# Side-chain size and charge in a minibinder against mouse BUB1

A helical surface that mixes aromatic and acidic side chains poses two chemical problems at once: a binder must cover the rings, and it must leave the carboxylates either solvated or paired with polar partners. The site considered here, on the N-terminal domain of the mouse mitotic checkpoint kinase BUB1, is such a surface.

The target sequence is: FEAHMQSYTGNDPLGEWESFIKWVEENFPDNKEYLMTLLEHLMKEFLHKKNYHNDSRFINYCLKFAEYNSDRHQFFEFLYNQGIGTKSSYIYMSWAGHLEAQGELQHASAIFQTGIHNEAEPKELLQQQYRLFQARLTGIHLPAQATTSEPLHSAQILNQVMMTNSSPEKNS

The starting minibinder, of 66 residues, is: MRSGESKLERLRREDLSPEDREKGRSGLLAILRQVYARRGMTEEFKALLSMSPEELWEEYMRVVRE

Predicted complex (target, then binder):
């Protein structure tokens, strides 16, 4: 009981951002500018909060911001240099997928390998995506688990994250 | 299309129920408190407590640019 009360003493500043972002998304679903402004500011505020840098909620927001960023490689490189998302397979898959779509195949391979070396989670998912990537380079057909043989887009990665880390929502 | 009727209706959702507007106001104040505290602006934050949601949003947009 006291441990439960202590966990609610306001030691989760990300939760306050999450509540407001949800409110904005519910009430202004078509206003991309509002959401992007919030996400950019959230990331600035959390640059110094190292205990959130691999928090799954924070990573989901970073991936959402990356979806709208015109220079995704530089954005992911910035995150990595800050230590943000270094244990998240979703970061590496989105980053490598972007590089592959740009034709930067050696760089995409290096990003996959970096994530595997850093023991990013989920480990099996990242390794599977690396095997699919390698198959695309050699033309070897692998058994399809997902219907994609193409690089994962940030939106596709975000959907996978939402299905595995939070309540999945099929929009209708 | 910004002039579309569904977009106009969504922009007018600033006329949300008093309960929904207060929820948004409280949420925005919570994140502004974090921002103002980090910047050492605790006294300036007190002035926000009486602002309308619209005034708070404008203040937030100003602070974000800094």
């Amino acid at each position: 009981f006291e441990a439960h009360m202590q966990s609610y003493t306001g030691n989760d500043p990300l939760g306050e951002w999450e509540s407001f972002i949800k409110w904005v998304e519910e009430n202004f679903p078509d206003n991309k500018e509002y959401l992007m402004t919030l996400l950019e500011h959230l990331m600035k505020e959390f640059l110094h909060k190292k205990n959130y840098h691999n928090d799954s909620r924070f990573i989901n927001y970073c991936l959402k911001f990356a979806e709208y960023n015109s220079d995704r490689h530089q954005f992911f490189e910035f995150l990595y240099n800050q230590g943000i998302g270094t244990k998240s397979s979703y970061i590496y898959m989105s980053w490598a997928g972007h590089l592959e779509a740009q034709g930067e195949l050696q760089h995409a391979s290096a990003i996959f390998q970096t994530g595997i070396h850093n023991e990013a989670e989920p480990k099996e998912l990242l390794q599977q995506q690396y095997r699919l990537f390698q198959a695309r380079l050699t033309g070897i057909h692998l058994p399809a688990q997902a219907t994609t043989s193409e690089p994962l887009h940030s939106a596709q990665i975000l959907n996978q994250v939402m299905m595995t880390n939070s309540s999945p929502e099929k929009n209708s | 299309m910004r002039s579309g009727e569904s977009k106009l209706e969504r922009l007018r959702r600033e006329d949300l129920s008093p309960e929904d507007r207060e929820k948004g106001r409280s949420g925005l104040l919570a994140i502004l408190r974090q921002v103002y505290a980090r910047r050492g602006m605790t006294e300036e934050f007190k002035a926000l407590l009486s602002m309308s949601p619209e005034e708070l949003w404008e203040e937030y947009m100003r602070v974000v640019r800094e």

Initially, binder helix 2 lays L28, A30, I31 and Q34 against target E16, W17 and F20, while helix 4 brings W57, Y60, M61 and V64 to target F20, Y34, T37, L38 and H41. Each variant is made from, and compared with, the best design so far, called the baseline. All structures and effects on binding are computed, and are presumably fair estimates rather than measurements.

## V35L

V35L, in helix 2, is predicted to diminish binding. Neither valine nor the longer leucine touches the target consistently. Elsewhere, binder E9 and R12 reach target P29, and E9 approaches the like-charged target D30. That repulsion may contribute, although its link to the mutation is unclear.

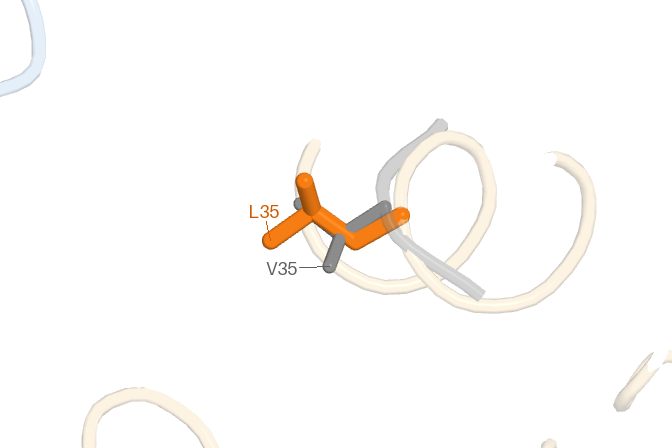
V35L, with the old side chain gray and the new one orange; target residues, blue in close-ups, are too distant to appear here. In every panel, a dashed line is a polar contact in that particular model; the text goes by what most predictions agree on, which may be fewer bonds.

## L28F

L28F, also in helix 2, is predicted to diminish binding sharply. Leucine rests against target F20, and phenylalanine reaches W23 as well. However, the binder shifts, separating its I31 from target W17 and its W57 from target F20. The larger ring seems to gain contact at its neighbours' expense.

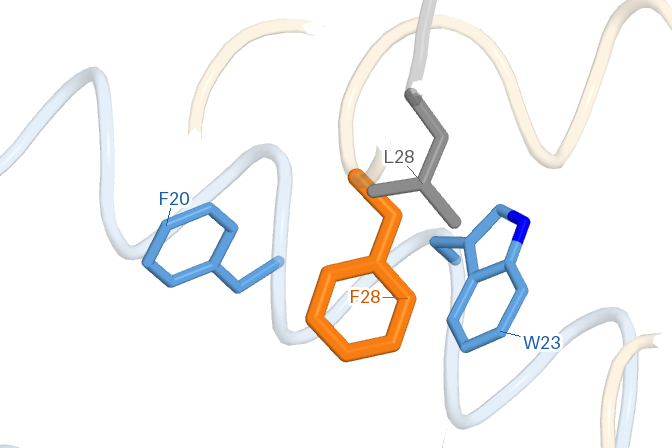
L28F beside target F20 and W23.

## Q34E

With Q34E, predicted binding is essentially unchanged. This helix 2 glutamine hydrogen-bonds to target E16, whereas glutamate, lacking the amide donor, lies against target T9. In the shifted pose, binder R12 forms a salt bridge with target E16, which may compensate. The mutation is not retained.

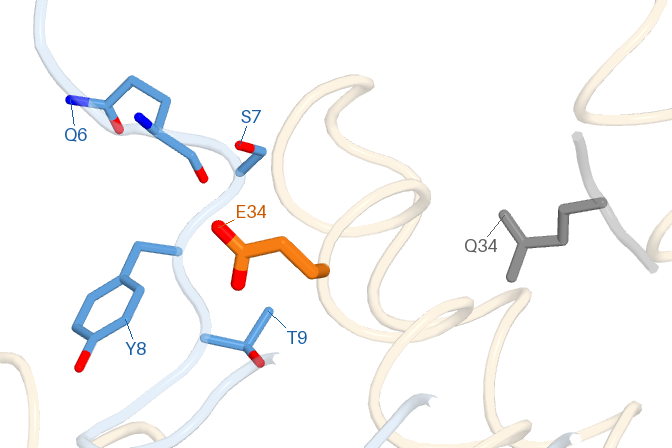
Q34E with target Q6, S7, Y8 and T9.

## R10Q

R10Q removes a positive charge from helix 1 and leaves predicted binding about the same. Neither side chain has a stable partner on the target, and new contacts at the binder's N terminus bring no evident benefit. The starting design remains the baseline.

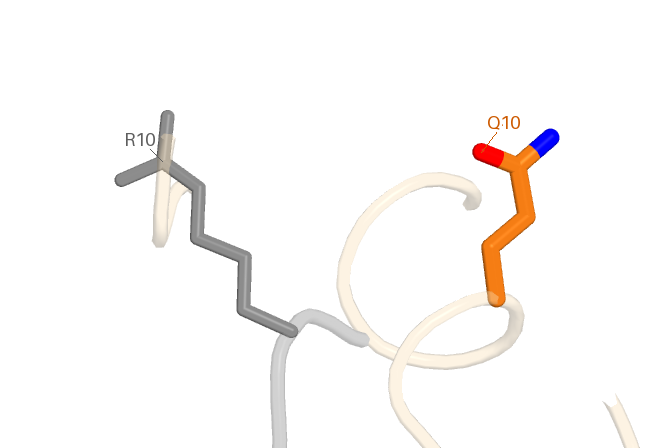
R10Q, with no target residue near enough to draw.

## E14W+G27F+R33N+Y60F

Together, these four mutations are predicted to diminish binding severely. In the baseline, loop residue E14 and helix 2 residue R33 make no steady contact, G27 grazes target F20, and Y60 lies against target L38 and hydrogen-bonds to H41. The variant cannot be placed reliably, so its contacts are unknown. Crowding at position 27 and loss of the tyrosine hydroxyl are plausible causes, but neither is isolated.

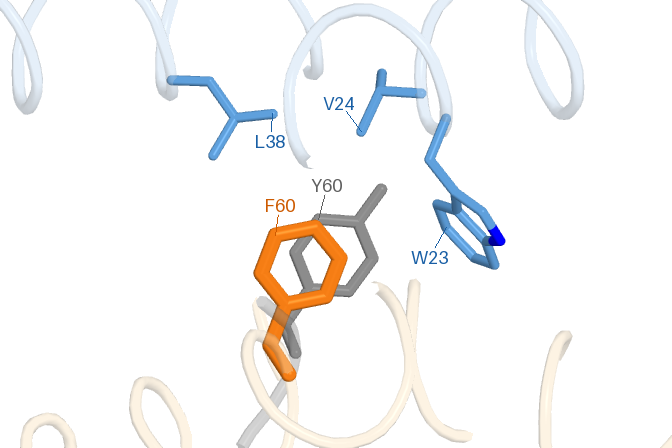
Y60F with target W23, V24 and L38.

## L28A

L28A is predicted to boost binding. Although smaller than leucine, alanine touches target W23 as well as F20. The pose adjusts, bringing binder I31 onto target E16 and binder W57 onto target L38. Taken with L28F, this suggests that a short side chain lets helix 2 settle more comfortably against the aromatic rings. This variant becomes the baseline.

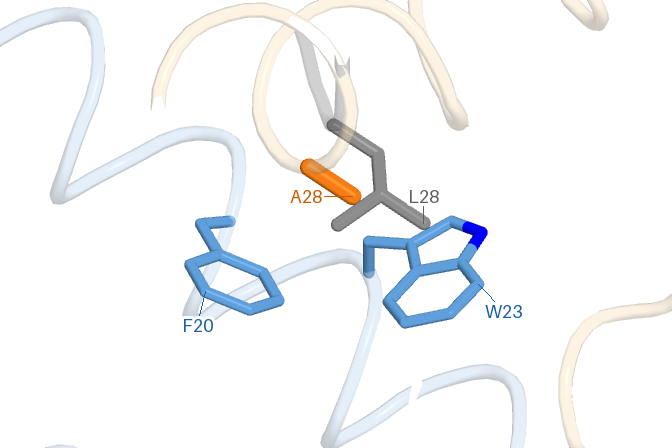
L28A beside target F20 and W23.

## R38N

The helix 2 mutation R38N is expected to diminish binding. Arginine forms a salt bridge with target E45, which the short, neutral asparagine cannot replace. The hydrogen bond from binder Q34 to target E16 also disappears, so the cost probably reflects poorer pairing with the site's acids.

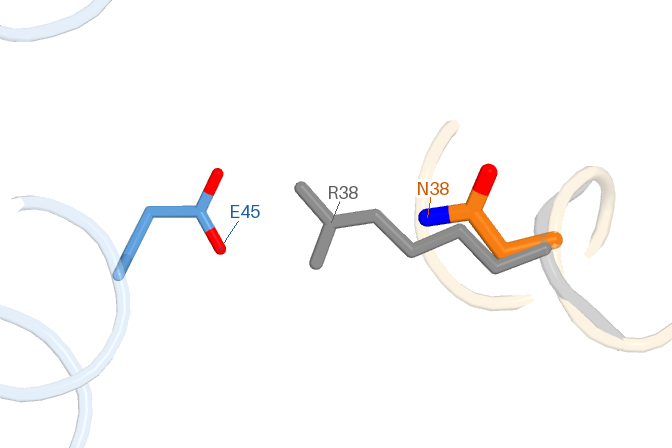
R38N with target E45.

## R25K

R25K has little effect on predicted binding. Both cationic side chains merely brush target W23 from helix 2. The binder shifts, gaining helix 1 contacts with target K22 and E26 but losing the bridge from its R38 to target E45. These changes may cancel, and arginine is kept.

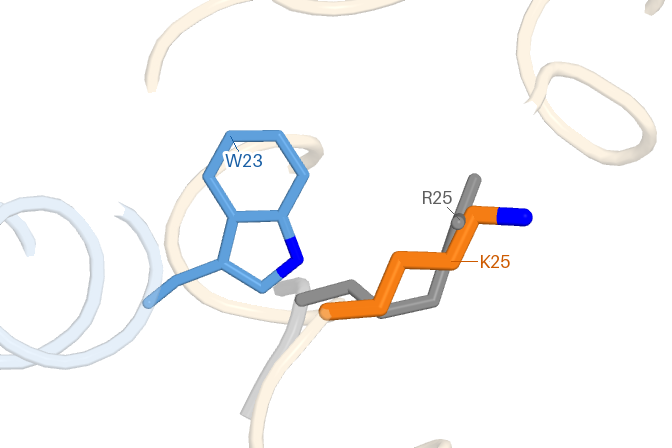
R25K beside target W23.

## V64H

In helix 4, V64H is predicted to diminish binding greatly. Both residues contact target H41, but binder W57 loses target L38, while helix 1 gains contacts. A larger, polar ring may disturb the seating of helix 4, though the contacts hardly explain so large an effect.

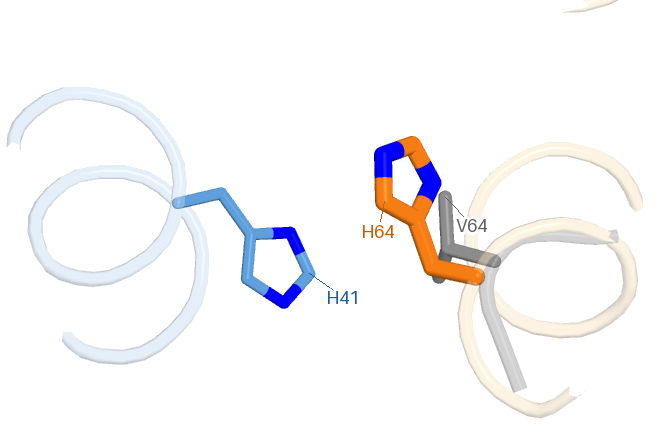
V64H beside target H41.

## E14G+L16M+D20E+E58D

Together, these four mutations are predicted to boost binding slightly. In the loop, the flexible M16 reaches target E26, where leucine had no steady contact. Loop position 14 and the charge-preserving exchanges at 20 (helix 2) and 58 (helix 4) lack stable target partners before and after. The methionine contact may help, but its share cannot be separated from the others. All four enter the baseline.

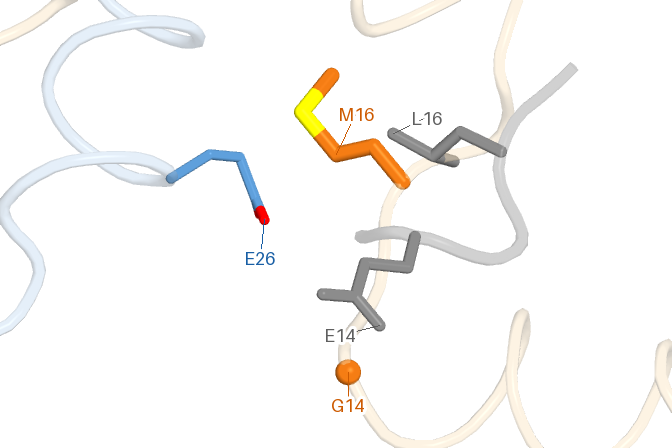
L16M and E14G with target E26.

## K7R

Predicted binding holds level with K7R, which preserves a positive charge in helix 1. Neither residue engages the target. Nearby binder residues gain contacts with target E26 and P29, perhaps offsetting the lost hydrogen bond between binder Q34 and target E16. The baseline stands.

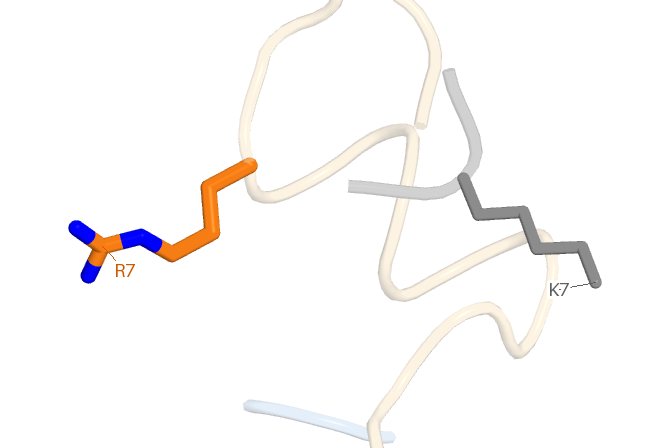
K7R, with no target residue close enough to show.

## G24H+I31Y+R38K+Y60W

This combination, spanning helices 2 and 4, is predicted to diminish binding sharply. Where glycine only skimmed the surface, binder H24 hydrogen-bonds to target W23, E26 and N27. Binder Y31 keeps target W17 but trades E16 and F20 for a hydrogen bond to E45, while binder K38 fails to preserve the salt bridge to that acid. Binder W60 adds target W17 but loses the hydrogen bond to H41.

Binder A30 and Q34 also lose their interactions with target E16. The new bonds apparently cannot repay the disruption of existing ones, although no single mutation can be blamed.

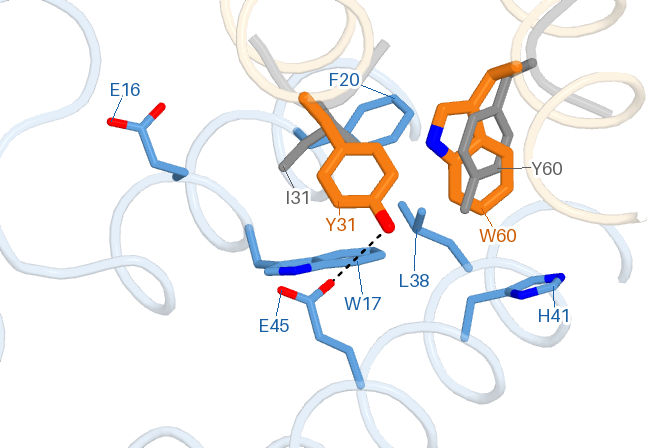
Y60W and I31Y among target E16, W17, F20, L38, H41 and E45.

## G24M

G24M is predicted to diminish binding severely. This helix 2 glycine lightly touches target S19, F20 and W23, and with methionine no reliable arrangement of the complex emerges. A long side chain may not fit where the helices approach so closely, but there are no dependable new contacts to confirm this.

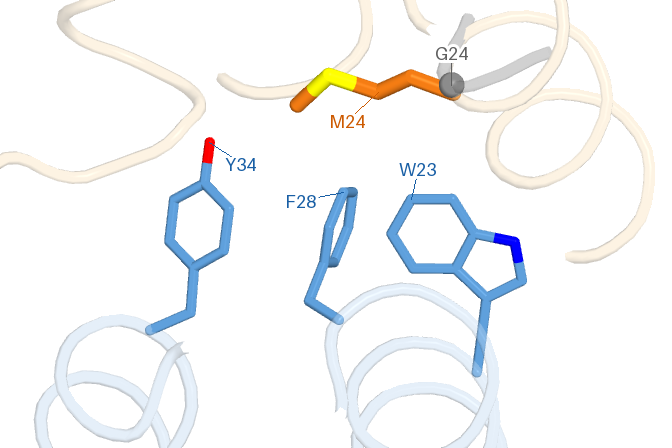
G24M with target W23, F28 and Y34.

## A30K

A30K, in helix 2, is expected to diminish binding slightly. Alanine sits against target E16, whereas lysine, despite its complementary charge, lies against target M5 instead. Losing the compact contact may cost a little more than the binder gains elsewhere, around target E25 and E26.

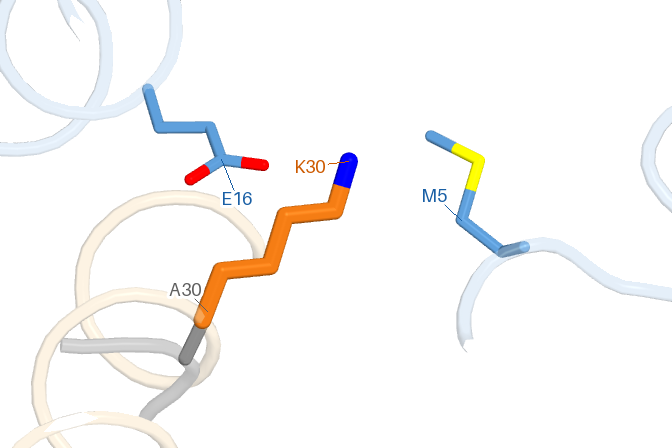
A30K with target M5 and E16.

## A30R

At the same position, A30R is predicted to diminish binding. Arginine replaces alanine's packing against target E16 with a salt bridge. Such a bridge must pay for desolvating its charges and ordering a long side chain, and both substitutions suggest that a methyl group suits this position better than a flexible cation.

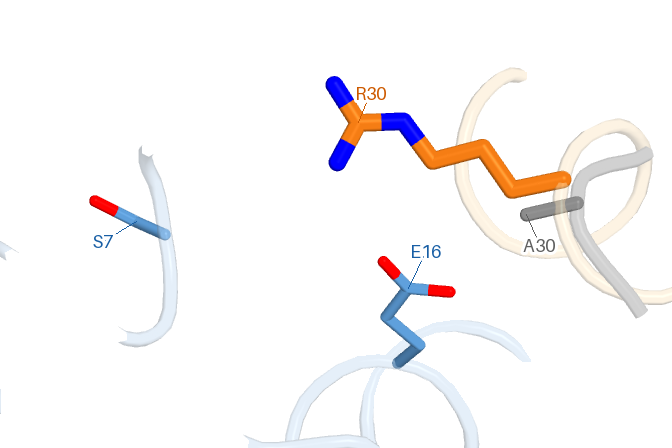
A30R with target S7 and E16.

## R25W

R25W is predicted to diminish binding. Tryptophan makes fuller contact with target W23 than arginine does, but binder I31, E54 and V64 lose target E16, F28 and H41, respectively. Since lysine is tolerated here, the rigid bulk or the missing charge may be what unsettles the wider interface.

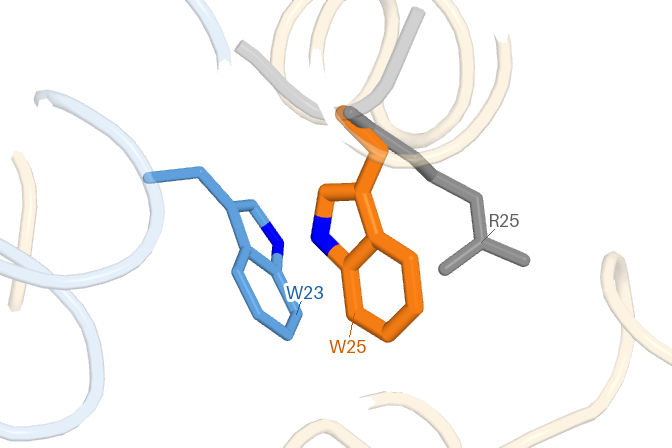
R25W beside target W23.

## G24A

G24A is predicted to boost binding. Glycine's glancing contacts give way to alanine packing against target K22 and W23. A methyl group plausibly fills a space too small for methionine, and alanine also favours a helical backbone more than glycine does. The mutation is carried forward.

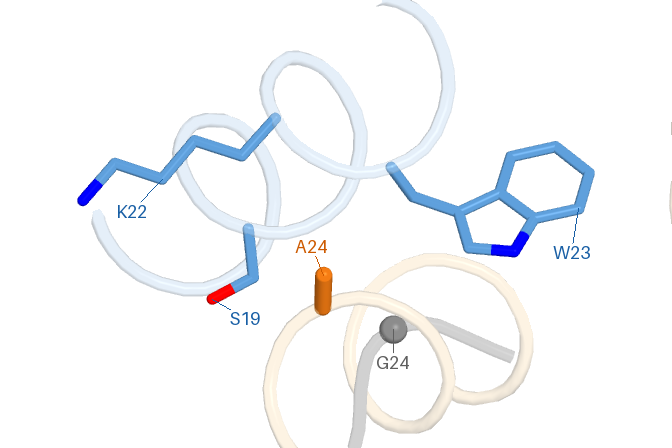
G24A with target S19, K22 and W23.

## The final design: E14G+L16M+D20E+G24A+L28A+E58D

The best design overall carries these six mutations. It is predicted to bind far better than the starting design, and its interface is modelled with confidence.

Its sequence is: MRSGESKLERLRRGDMSPEEREKARSGALAILRQVYARRGMTEEFKALLSMSPEELWDEYMRVVRE

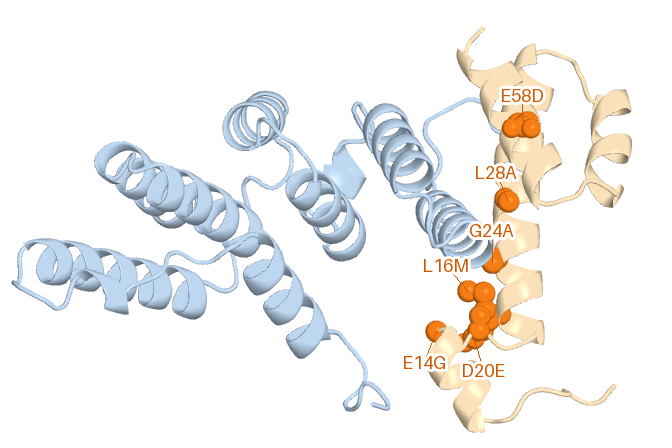
The final complex, with the target pale blue, the binder pale orange and the side chains that differ from the start as orange spheres.

## What the predictions favour at this site

The predictions favour small side chains where helix 2 meets the target closely. Alanine is the best residue tried at binder positions 24 and 28, against target F20, K22 and W23, and at position 30, against target E16. Larger nonpolar groups cover the rest: binder I31 spans target E16, W17 and F20, and binder W57 contacts target F20, V24, F28, Y34, T37 and L38. Binder Y60 and M61 meet target H41, the tyrosine through a hydrogen bond. None of these four is mutated alone, so their importance is inferred mainly from the modelled structure.

Around this core, the favoured design pairs target acids with polar partners: binder Q34 with E16, R21 with E26 and R38 with E45. Arginine is preferred over asparagine at 38, whereas position 34 tolerates glutamate. The predictions argue against bulk at binder positions 24 and 28, long cations at 30, tryptophan at 25, leucine at 35 and histidine at 64. More generally, they favour a close fit of both helices over an added local contact that displaces existing ones.